The target is an ArsR/SmtB family transcription factor from Myxococcaceae, or possibly one domain of it.

Target sequence: MKVIPSTLADVFKALSDEHRLKMLDFIATKDPDACRTGEGICACDVQDFIGLAQPTVSQHLRILVDAGLLDVERRGKWNYYTLNAKGFTSAQKALEHFQTLAPSTRKLRPAS

Starting nanobody, numbered sequentially along the chain: EVQLVESGGGLVQAGGSLRLSCVASGIEVIYNYMAWYRQPPGNERDWVATIGLITTFYADSVKGRFTVSRDNAKNTLYLQMNSLEPEDTATYYCWDYARKIWGQGTLVTVSS

A model of the two together, with the target as the first chain:
């Protein structure tokens, strides 16, 4: 079953790739002012970091965008990528569900 | 409540090694984006290294000499500094991206 937005399975599938996790790390921490255009992180910045061929980088970025984990914004002739916080929410809640139902052998501390 | 406490600084001769620790309390370091910065005497804080989900990033001036890591069981972030140079003299701080908090700093002095 597929929906728009992405399914929960699509989100976990998008996260289950080492290259895509490295791309997420890069996008999360790279100073957008230090990138090619000085105004955000474009596909060329990701390609320079990851060292993969351009079609492969484009495919990975599309997978992350389609899963709702990245936003893409066009400004002029450049596409800029940022993390989409909402895209991670369904996966986070699903994992919390399983964590809550696990036997209480771990001590989790609530915020005080 | 949330604290980062750096330690391991001191006086070391050029060419030497030193390992800094940043012990976290009130948060877990596992999977958190964290960084090391340094402030040379009379200068602004400069970025040194970042640890993300699965990737580490380094300033050009420290690549190949410094390694950032974490020990999730001890809730501690480390900075291993090898081949130290007098230009590495600074107060070193750890930083948590999510909560935007600094530690108190630990002084490293590298003598020629």
């Amino acid at each position: 079953m597929k929906v728009i937005p992405s399914t929960l399975a699509d989100v976990f599938k998008a996260l289950s790739d080492e290259h895509r996790l490295k791309m997420l790390d890069f996008i999360a921490t790279k100073d957008p002012d230090a990138c090619r255009t000085g105004e955000g992180i474009c596909a060329c910045d990701v390609q320079d970091f990851i060292g993969l061929a351009q079609p492969t980088v484009s495919q990975h970025l599309r997978i992350l965008v389609d899963a709702g984990l990245l936003d893409v914004e066009r400004r002029g002739k450049w596409n800029y990528y940022t993390l989409n916080a909402k895209g991670f929410t369904s996966a986070q809640k699903a994992l919390e569900h399983f964590q809550t139902l696990a036997p209480s052998t771990r001590k989790l501390r609530p915020a005080s | 409540e949330v604290q980062l406490v750096e330690s391991g600084g001191g006086l070391v001769q050029a060419g030497g090694s030193l390992r800094l620790s940043c012990v976290a309390s009130g948060i877990e370091v596992i999977y958190n984006y964290m960084a090391w910065y340094r402030q040379p005497p009379g200068n602004e804080r400069d970025w040194v290294a970042t640890i993300g989900l699965i990737t580490t990033f380094y300033a050009d001036s420290v690549k190949g000499r410094f390694t950032v890591s974490r020990d999730n069981a001890k809730n501690t972030l480390y900075l291993q500094m090898n081949s130290l140079e007098p230009e590495d003299t600074a107060t070193y701080y750890c930083w948590d991206y999510a909560r935007k908090i600094w530690g108190q700093g630990t002084l490293v002095t590298v003598s020629s």

All structures and binding changes described here come from a model's predictions for each variant, and none was measured.

The first mutant, Leu53Gly in the nanobody's CDR2, had far lower predicted affinity than the starting design, which served as the reference. Leu53 had hydrogen-bonded to the target's Asp25 through its backbone, and with glycine the model could not place the binder reliably. Glycine retains those backbone atoms, so the contact alone does not explain the loss, although added flexibility may have unsettled the loop.

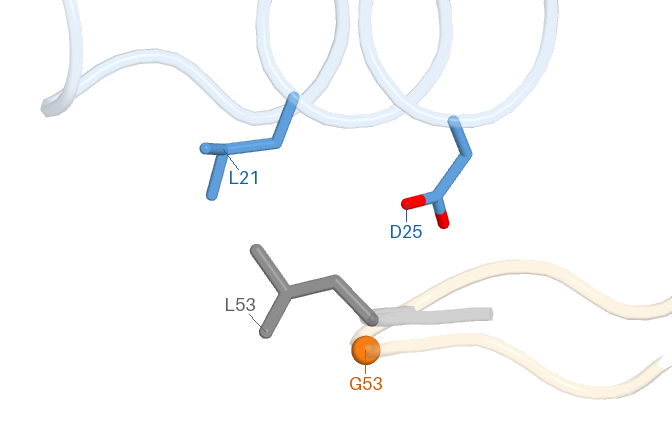
Leu53Gly laid onto the reference pose near Leu21 and Asp25, with the old side chain in gray, the new residue in orange and target residues in blue. Each close-up shows one of several predicted models, with close polar atoms joined by dashes; the text counts only contacts that most of the models share.

Ile54Leu, at the next CDR2 position, was disfavored by the calculation. Isoleucine had rested against the target's helical Leu21 and Lys22 and made a backbone hydrogen bond to Asp25. Its isomer yielded no dependable binding geometry, suggesting that shape mattered here as well as hydrophobicity.

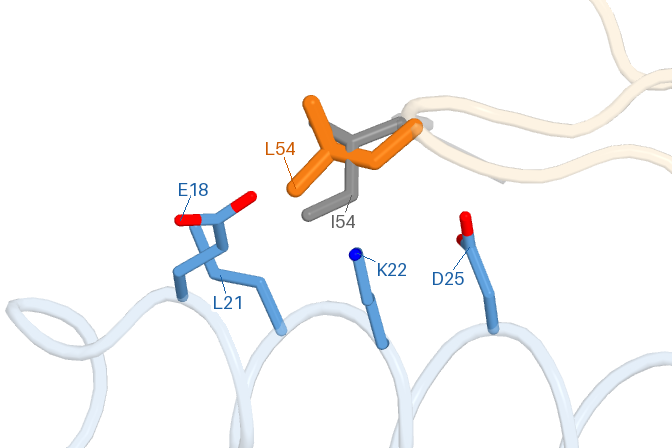
Ile54Leu beside the target's Glu18, Leu21, Lys22 and Asp25.

In CDR1, Tyr33Gln left predicted affinity about the same, and the reference was retained. Tyrosine had hydrogen-bonded to the target's Asp25 and lain against Asp25, Ala28 and Thr29. Glutamine touched only Thr29, with which it formed a hydrogen bond, while the binder's Phe57 also came into contact with Thr29. The new interactions may have offset those surrendered.

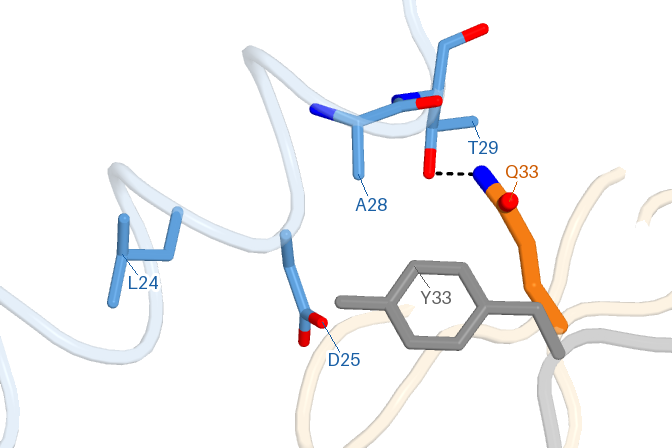
Tyr33Gln with target residues Leu24, Asp25, Ala28 and Thr29.

The calculation strongly disfavored Ile54Lys in CDR2. Isoleucine's contacts with the target's Leu21, Lys22 and Asp25 gave way to an uncertain placement of the binder. A positive charge would plausibly be unwelcome beside a hydrophobic leucine and another lysine.

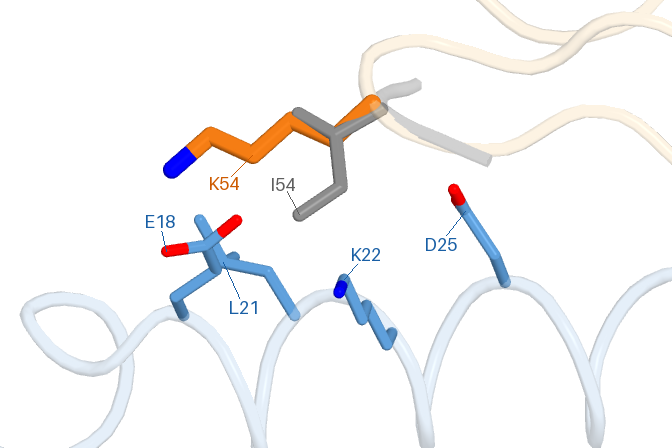
Ile54Lys overlaid on the reference pose, near the target's Glu18, Leu21, Lys22 and Asp25.

With Leu53Phe, predicted affinity was much lower. The reference had a backbone hydrogen bond from this position to the target's Asp25, whereas the mutant could not be docked with confidence. Since both removing and enlarging the side chain were costly, leucine may have been the right size to support the CDR2 loop, a role its target contact would not reveal.

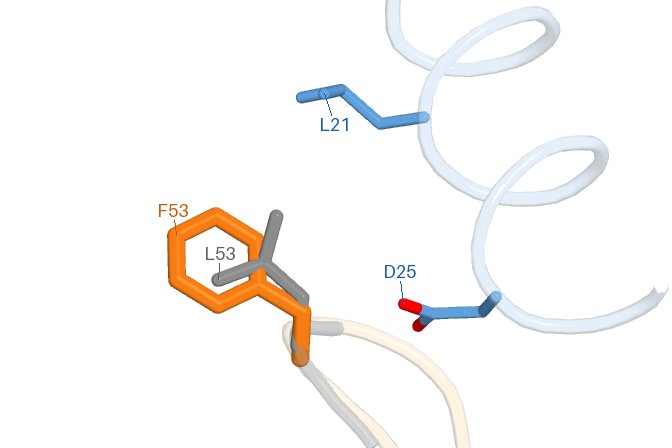
Leu53Phe near the target's Leu21 and Asp25.

Tyr33Met gave higher predicted affinity and became the reference. Methionine gave up tyrosine's hydrogen bond to the target's Asp25 but preserved the packing against Asp25, Ala28 and Thr29. The binder's Phe57 again reached Thr29, although that had also happened with glutamine, without a net gain. A flexible, nonpolar chain probably fitted this stretch of helix better than either the rigid ring or the polar amide.

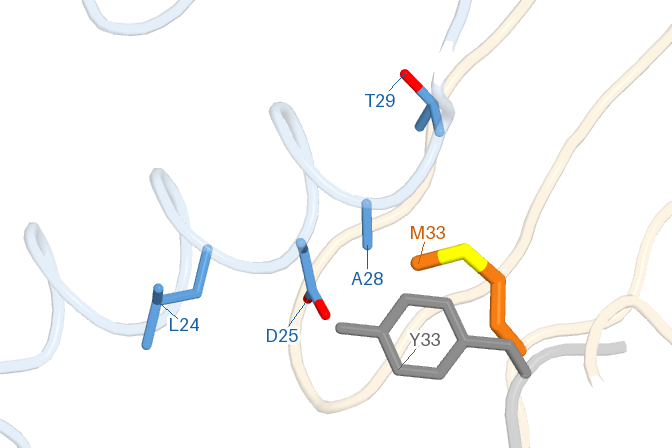
Tyr33Met alongside target residues Leu24, Asp25, Ala28 and Thr29.

The CDR2 swap Phe57Arg was favored by the calculation and was carried forward with Met33. Phenylalanine had lain against the target's Asp25, Phe26, Thr29 and Phe49. Arginine left Asp25, stayed on both aromatic rings, extended to Lys30 in the adjoining loop, and hydrogen-bonded to the backbone and side chain of Thr29. The binder's Thr55 also gained contact with the target's Lys22. Arginine's combination of a long packing surface and a hydrogen-bonding tip apparently outweighed the nearby positive charge of Lys30.

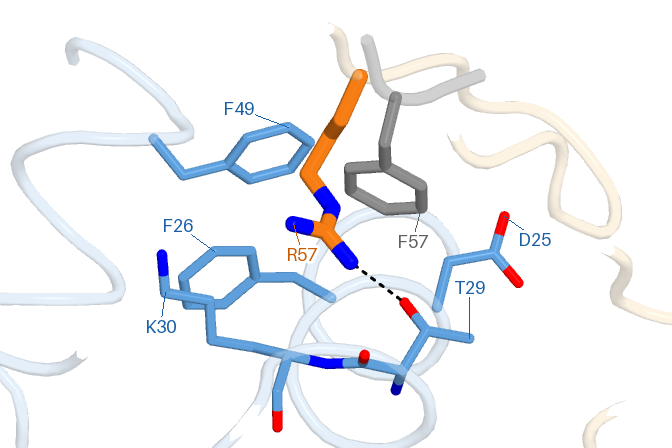
Phe57Arg among the target's Asp25, Phe26, Thr29, Lys30 and Phe49.

In CDR3, Tyr97Leu had lower predicted affinity than this reference. Both side chains touched the target's Thr29, but in the mutant the binder's Met33 lost its contact with Asp25. The aromatic ring may have helped to position its neighbors in a way that leucine could not.

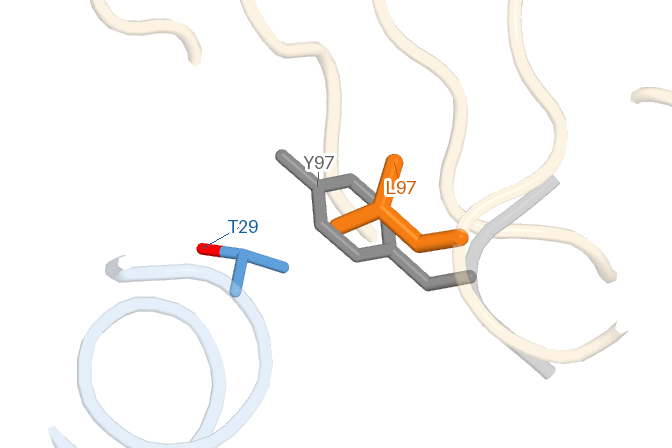
Tyr97Leu next to the target's Thr29.

Arg57Lys was heavily disfavored by the calculation. The charge was conserved, yet the model found no convincing arrangement to replace arginine's contacts with the target's Phe26, Thr29, Lys30 and Phe49. Lysine would still bring a like charge toward Lys30, while lacking the flat guanidinium group that can lie against rings and donate hydrogen bonds in several directions. Phenylalanine had been tolerated here too, so a planar group probably counted for more than charge.

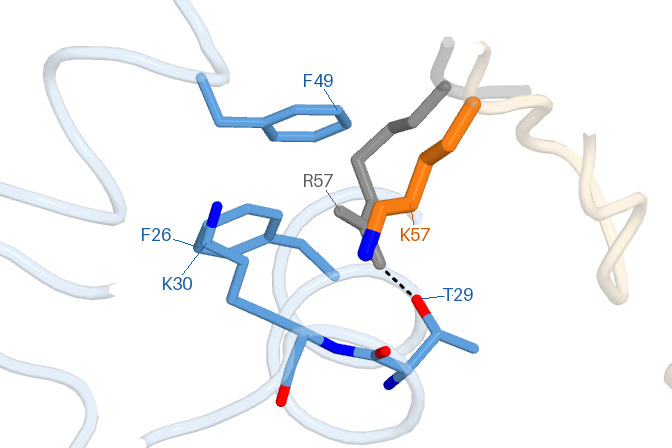
Arg57Lys with the target's Phe26, Thr29, Lys30 and Phe49.

Predicted affinity was essentially unchanged by Tyr97Phe, and tyrosine stayed in the reference. Phenylalanine sat against the target's Thr29 just as tyrosine had, which suggested that the ring was the useful part and the hydroxyl was dispensable.

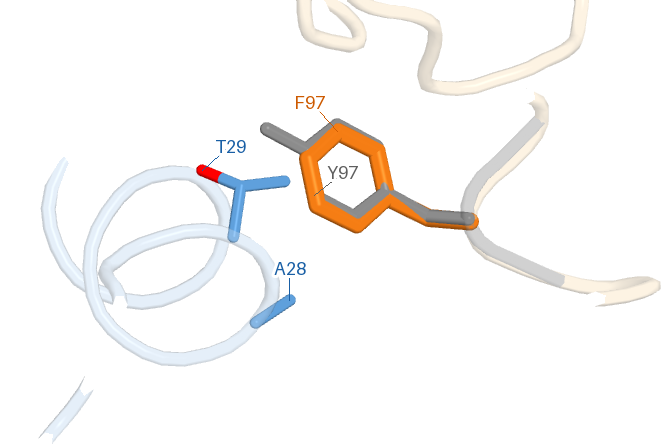
Tyr97Phe beside the target's Ala28 and Thr29.

For Ile54Phe, predicted affinity was higher, and the swap joined Met33 and Arg57 in the reference. Phenylalanine preserved isoleucine's packing on the target's Leu21 and Lys22 and its backbone hydrogen bond to Asp25, and it additionally packed against Asp25. The broad ring seemed to cover this face of the helix more fully than either isoleucine or leucine, without introducing a charge.

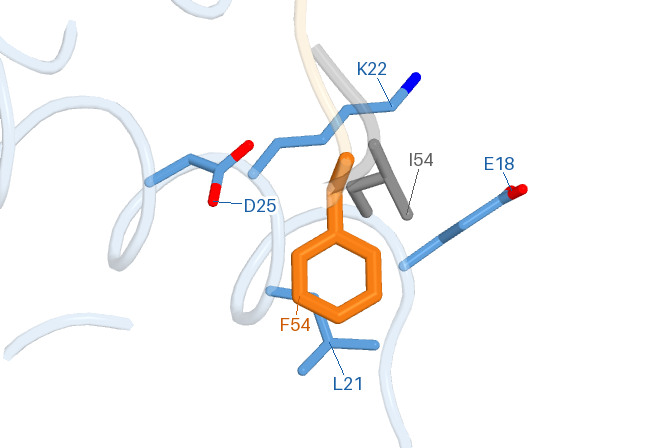
Ile54Phe with target residues Glu18, Leu21, Lys22 and Asp25.

Thr55Gln, also in CDR2, lowered predicted affinity sharply. Threonine had touched the target's Lys22, Asp25 and Phe49, hydrogen-bonding to Asp25 through both backbone and side chain. Glutamine lost the side-chain bond and the Lys22 contact. The binder's Arg57 also lost its hydrogen bonds to the target's Thr29 and its packing on Lys30. The longer polar group evidently could not stand in for a hydroxyl held close to the backbone.

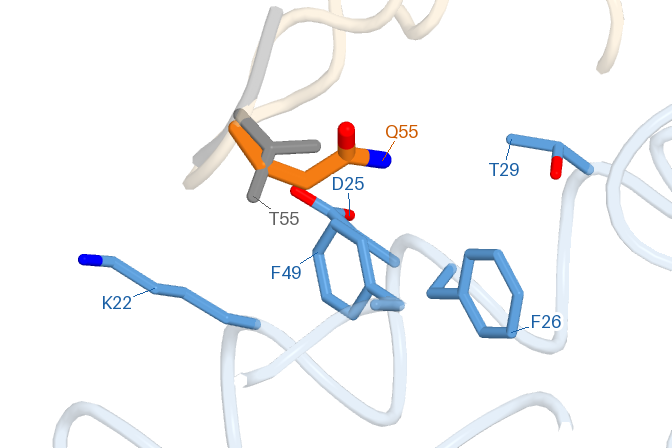
Thr55Gln amid the target's Lys22, Asp25, Phe26, Thr29 and Phe49.

The calculation disfavored Thr55Ile, though less severely. Isoleucine, branched like threonine, kept the packing and the backbone hydrogen bond and even reached the target's Phe26. It could not form the side-chain bond to Asp25, however, and the binder's Arg57 again lost its bonds to Thr29 and its contact with Lys30. Extra nonpolar contact appeared to be poor compensation for these polar interactions.

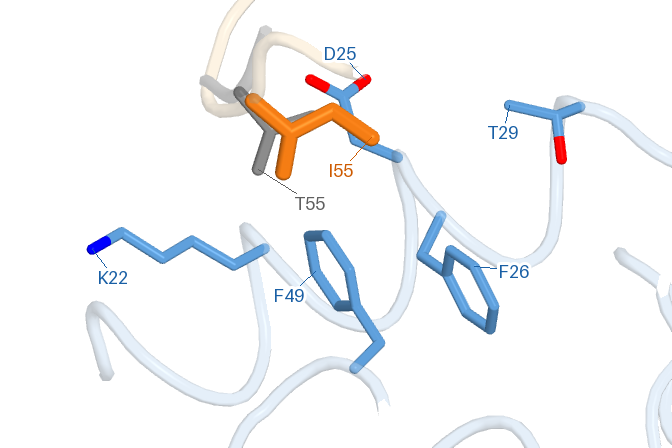
Thr55Ile surrounded by target residues Lys22, Asp25, Phe26, Thr29 and Phe49.

Thr55Ala had far lower predicted affinity. Alanine retained only the contact with the target's Lys22 and the backbone bond to Asp25. The binder shifted on the target, and its Arg57 no longer packed against Lys30. Taken together, the swaps at this position implied that threonine supplied both a well-placed hydroxyl and a compact, branched shape.

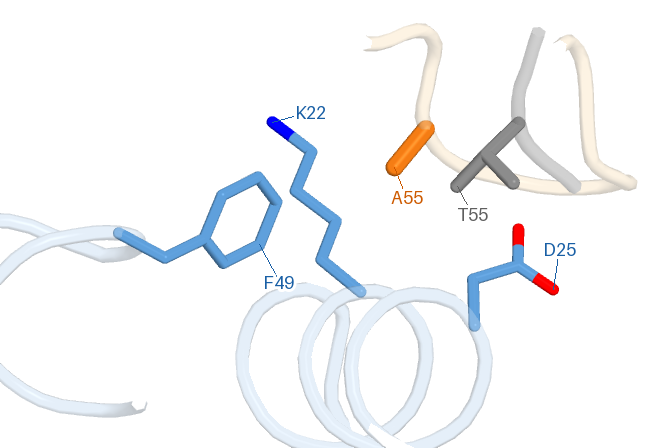
Thr55Ala near the target's Lys22, Asp25 and Phe49.

Back in CDR3, Tyr97Ser was disfavored by the calculation. Serine made no persistent contact with the target, and Thr29 lost not only the tyrosine but also its contact with the binder's Thr50 and its hydrogen bonds to Arg57. The binder's framework residue Trp47 gained a hydrogen bond to the target's Asp31 and packed on Asp31 and Pro32, but this did not make up the difference. As with leucine, removing the ring seemed to disturb other parts of the interface.

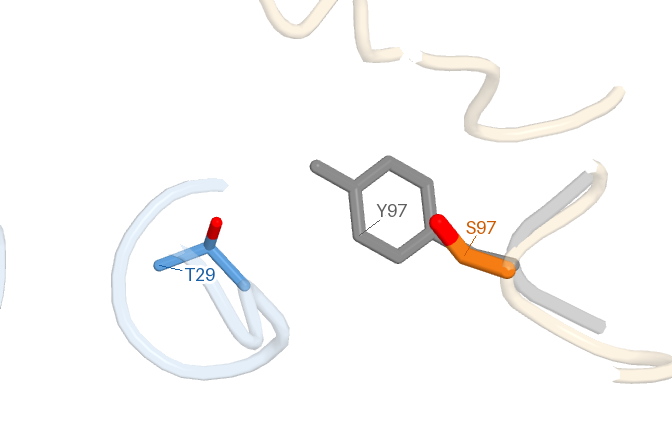
Tyr97Ser beside the target's Thr29.

Phe54Lys gave much lower predicted affinity than the reference. Where phenylalanine had covered the target's Leu21, Lys22 and Asp25, lysine left the model without a trustworthy complex. This echoed Ile54Lys and was again consistent with a site that suits a nonpolar surface and repels positive charge.

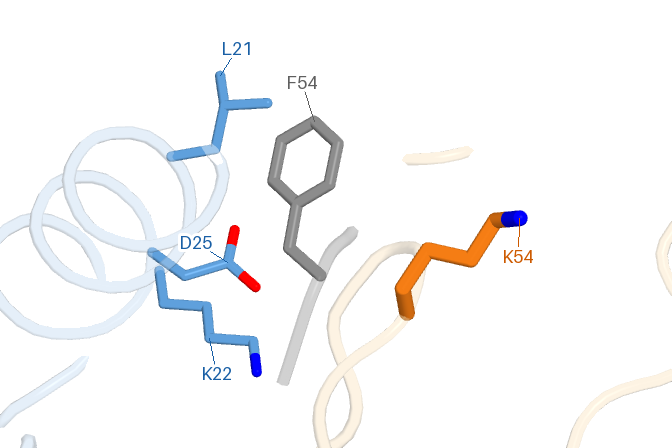
Phe54Lys superimposed on the reference pose, with the target's Leu21, Lys22 and Asp25.

The best design overall combined Tyr33Met, Ile54Phe and Phe57Arg. Its predicted affinity was far higher than that of the starting nanobody, and its interface was modelled with confidence.

Final sequence: EVQLVESGGGLVQAGGSLRLSCVASGIEVIYNMMAWYRQPPGNERDWVATIGLFTTRYADSVKGRFTVSRDNAKNTLYLQMNSLEPEDTATYYCWDYARKIWGQGTLVTVSS

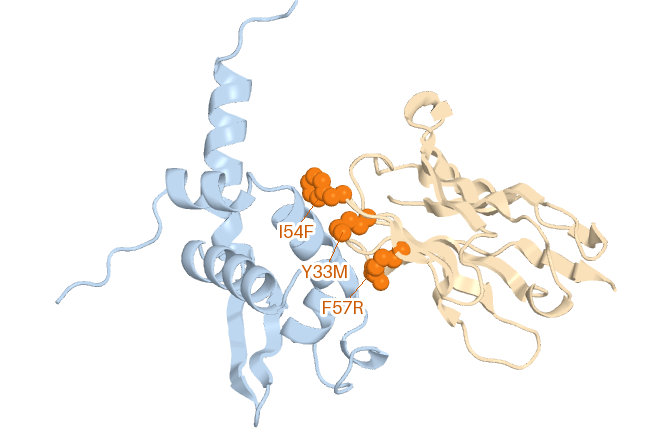
The whole final complex, with the target in pale blue, the binder in pale orange and the side chains that differ from the start as orange spheres.

The predictions favored a binder that gripped the target's helix around Asp25 and Thr29, chiefly through CDR2. Asp25 was held by the backbone of binder residues 53 to 55 and by the hydroxyl of Thr55, with leucine the preferred residue at 53. An aromatic ring at binder position 54 best covered the target's Leu21 and Lys22, and arginine at 57 spanned Phe26 and Phe49 while hydrogen-bonding to Thr29. The binder completed its packing around Thr29 with a flexible, nonpolar methionine at 33, the untested Thr50, and either tyrosine or phenylalanine at 97.

The calculations argued against lysine at binder positions 54 and 57, glycine or phenylalanine at 53, losing the hydroxyl at 55, and losing the ring at 97. Even the seemingly conservative Ile54Leu and Arg57Lys were disfavored, so side-chain shape deserved as much attention on this surface as charge or hydrophobicity.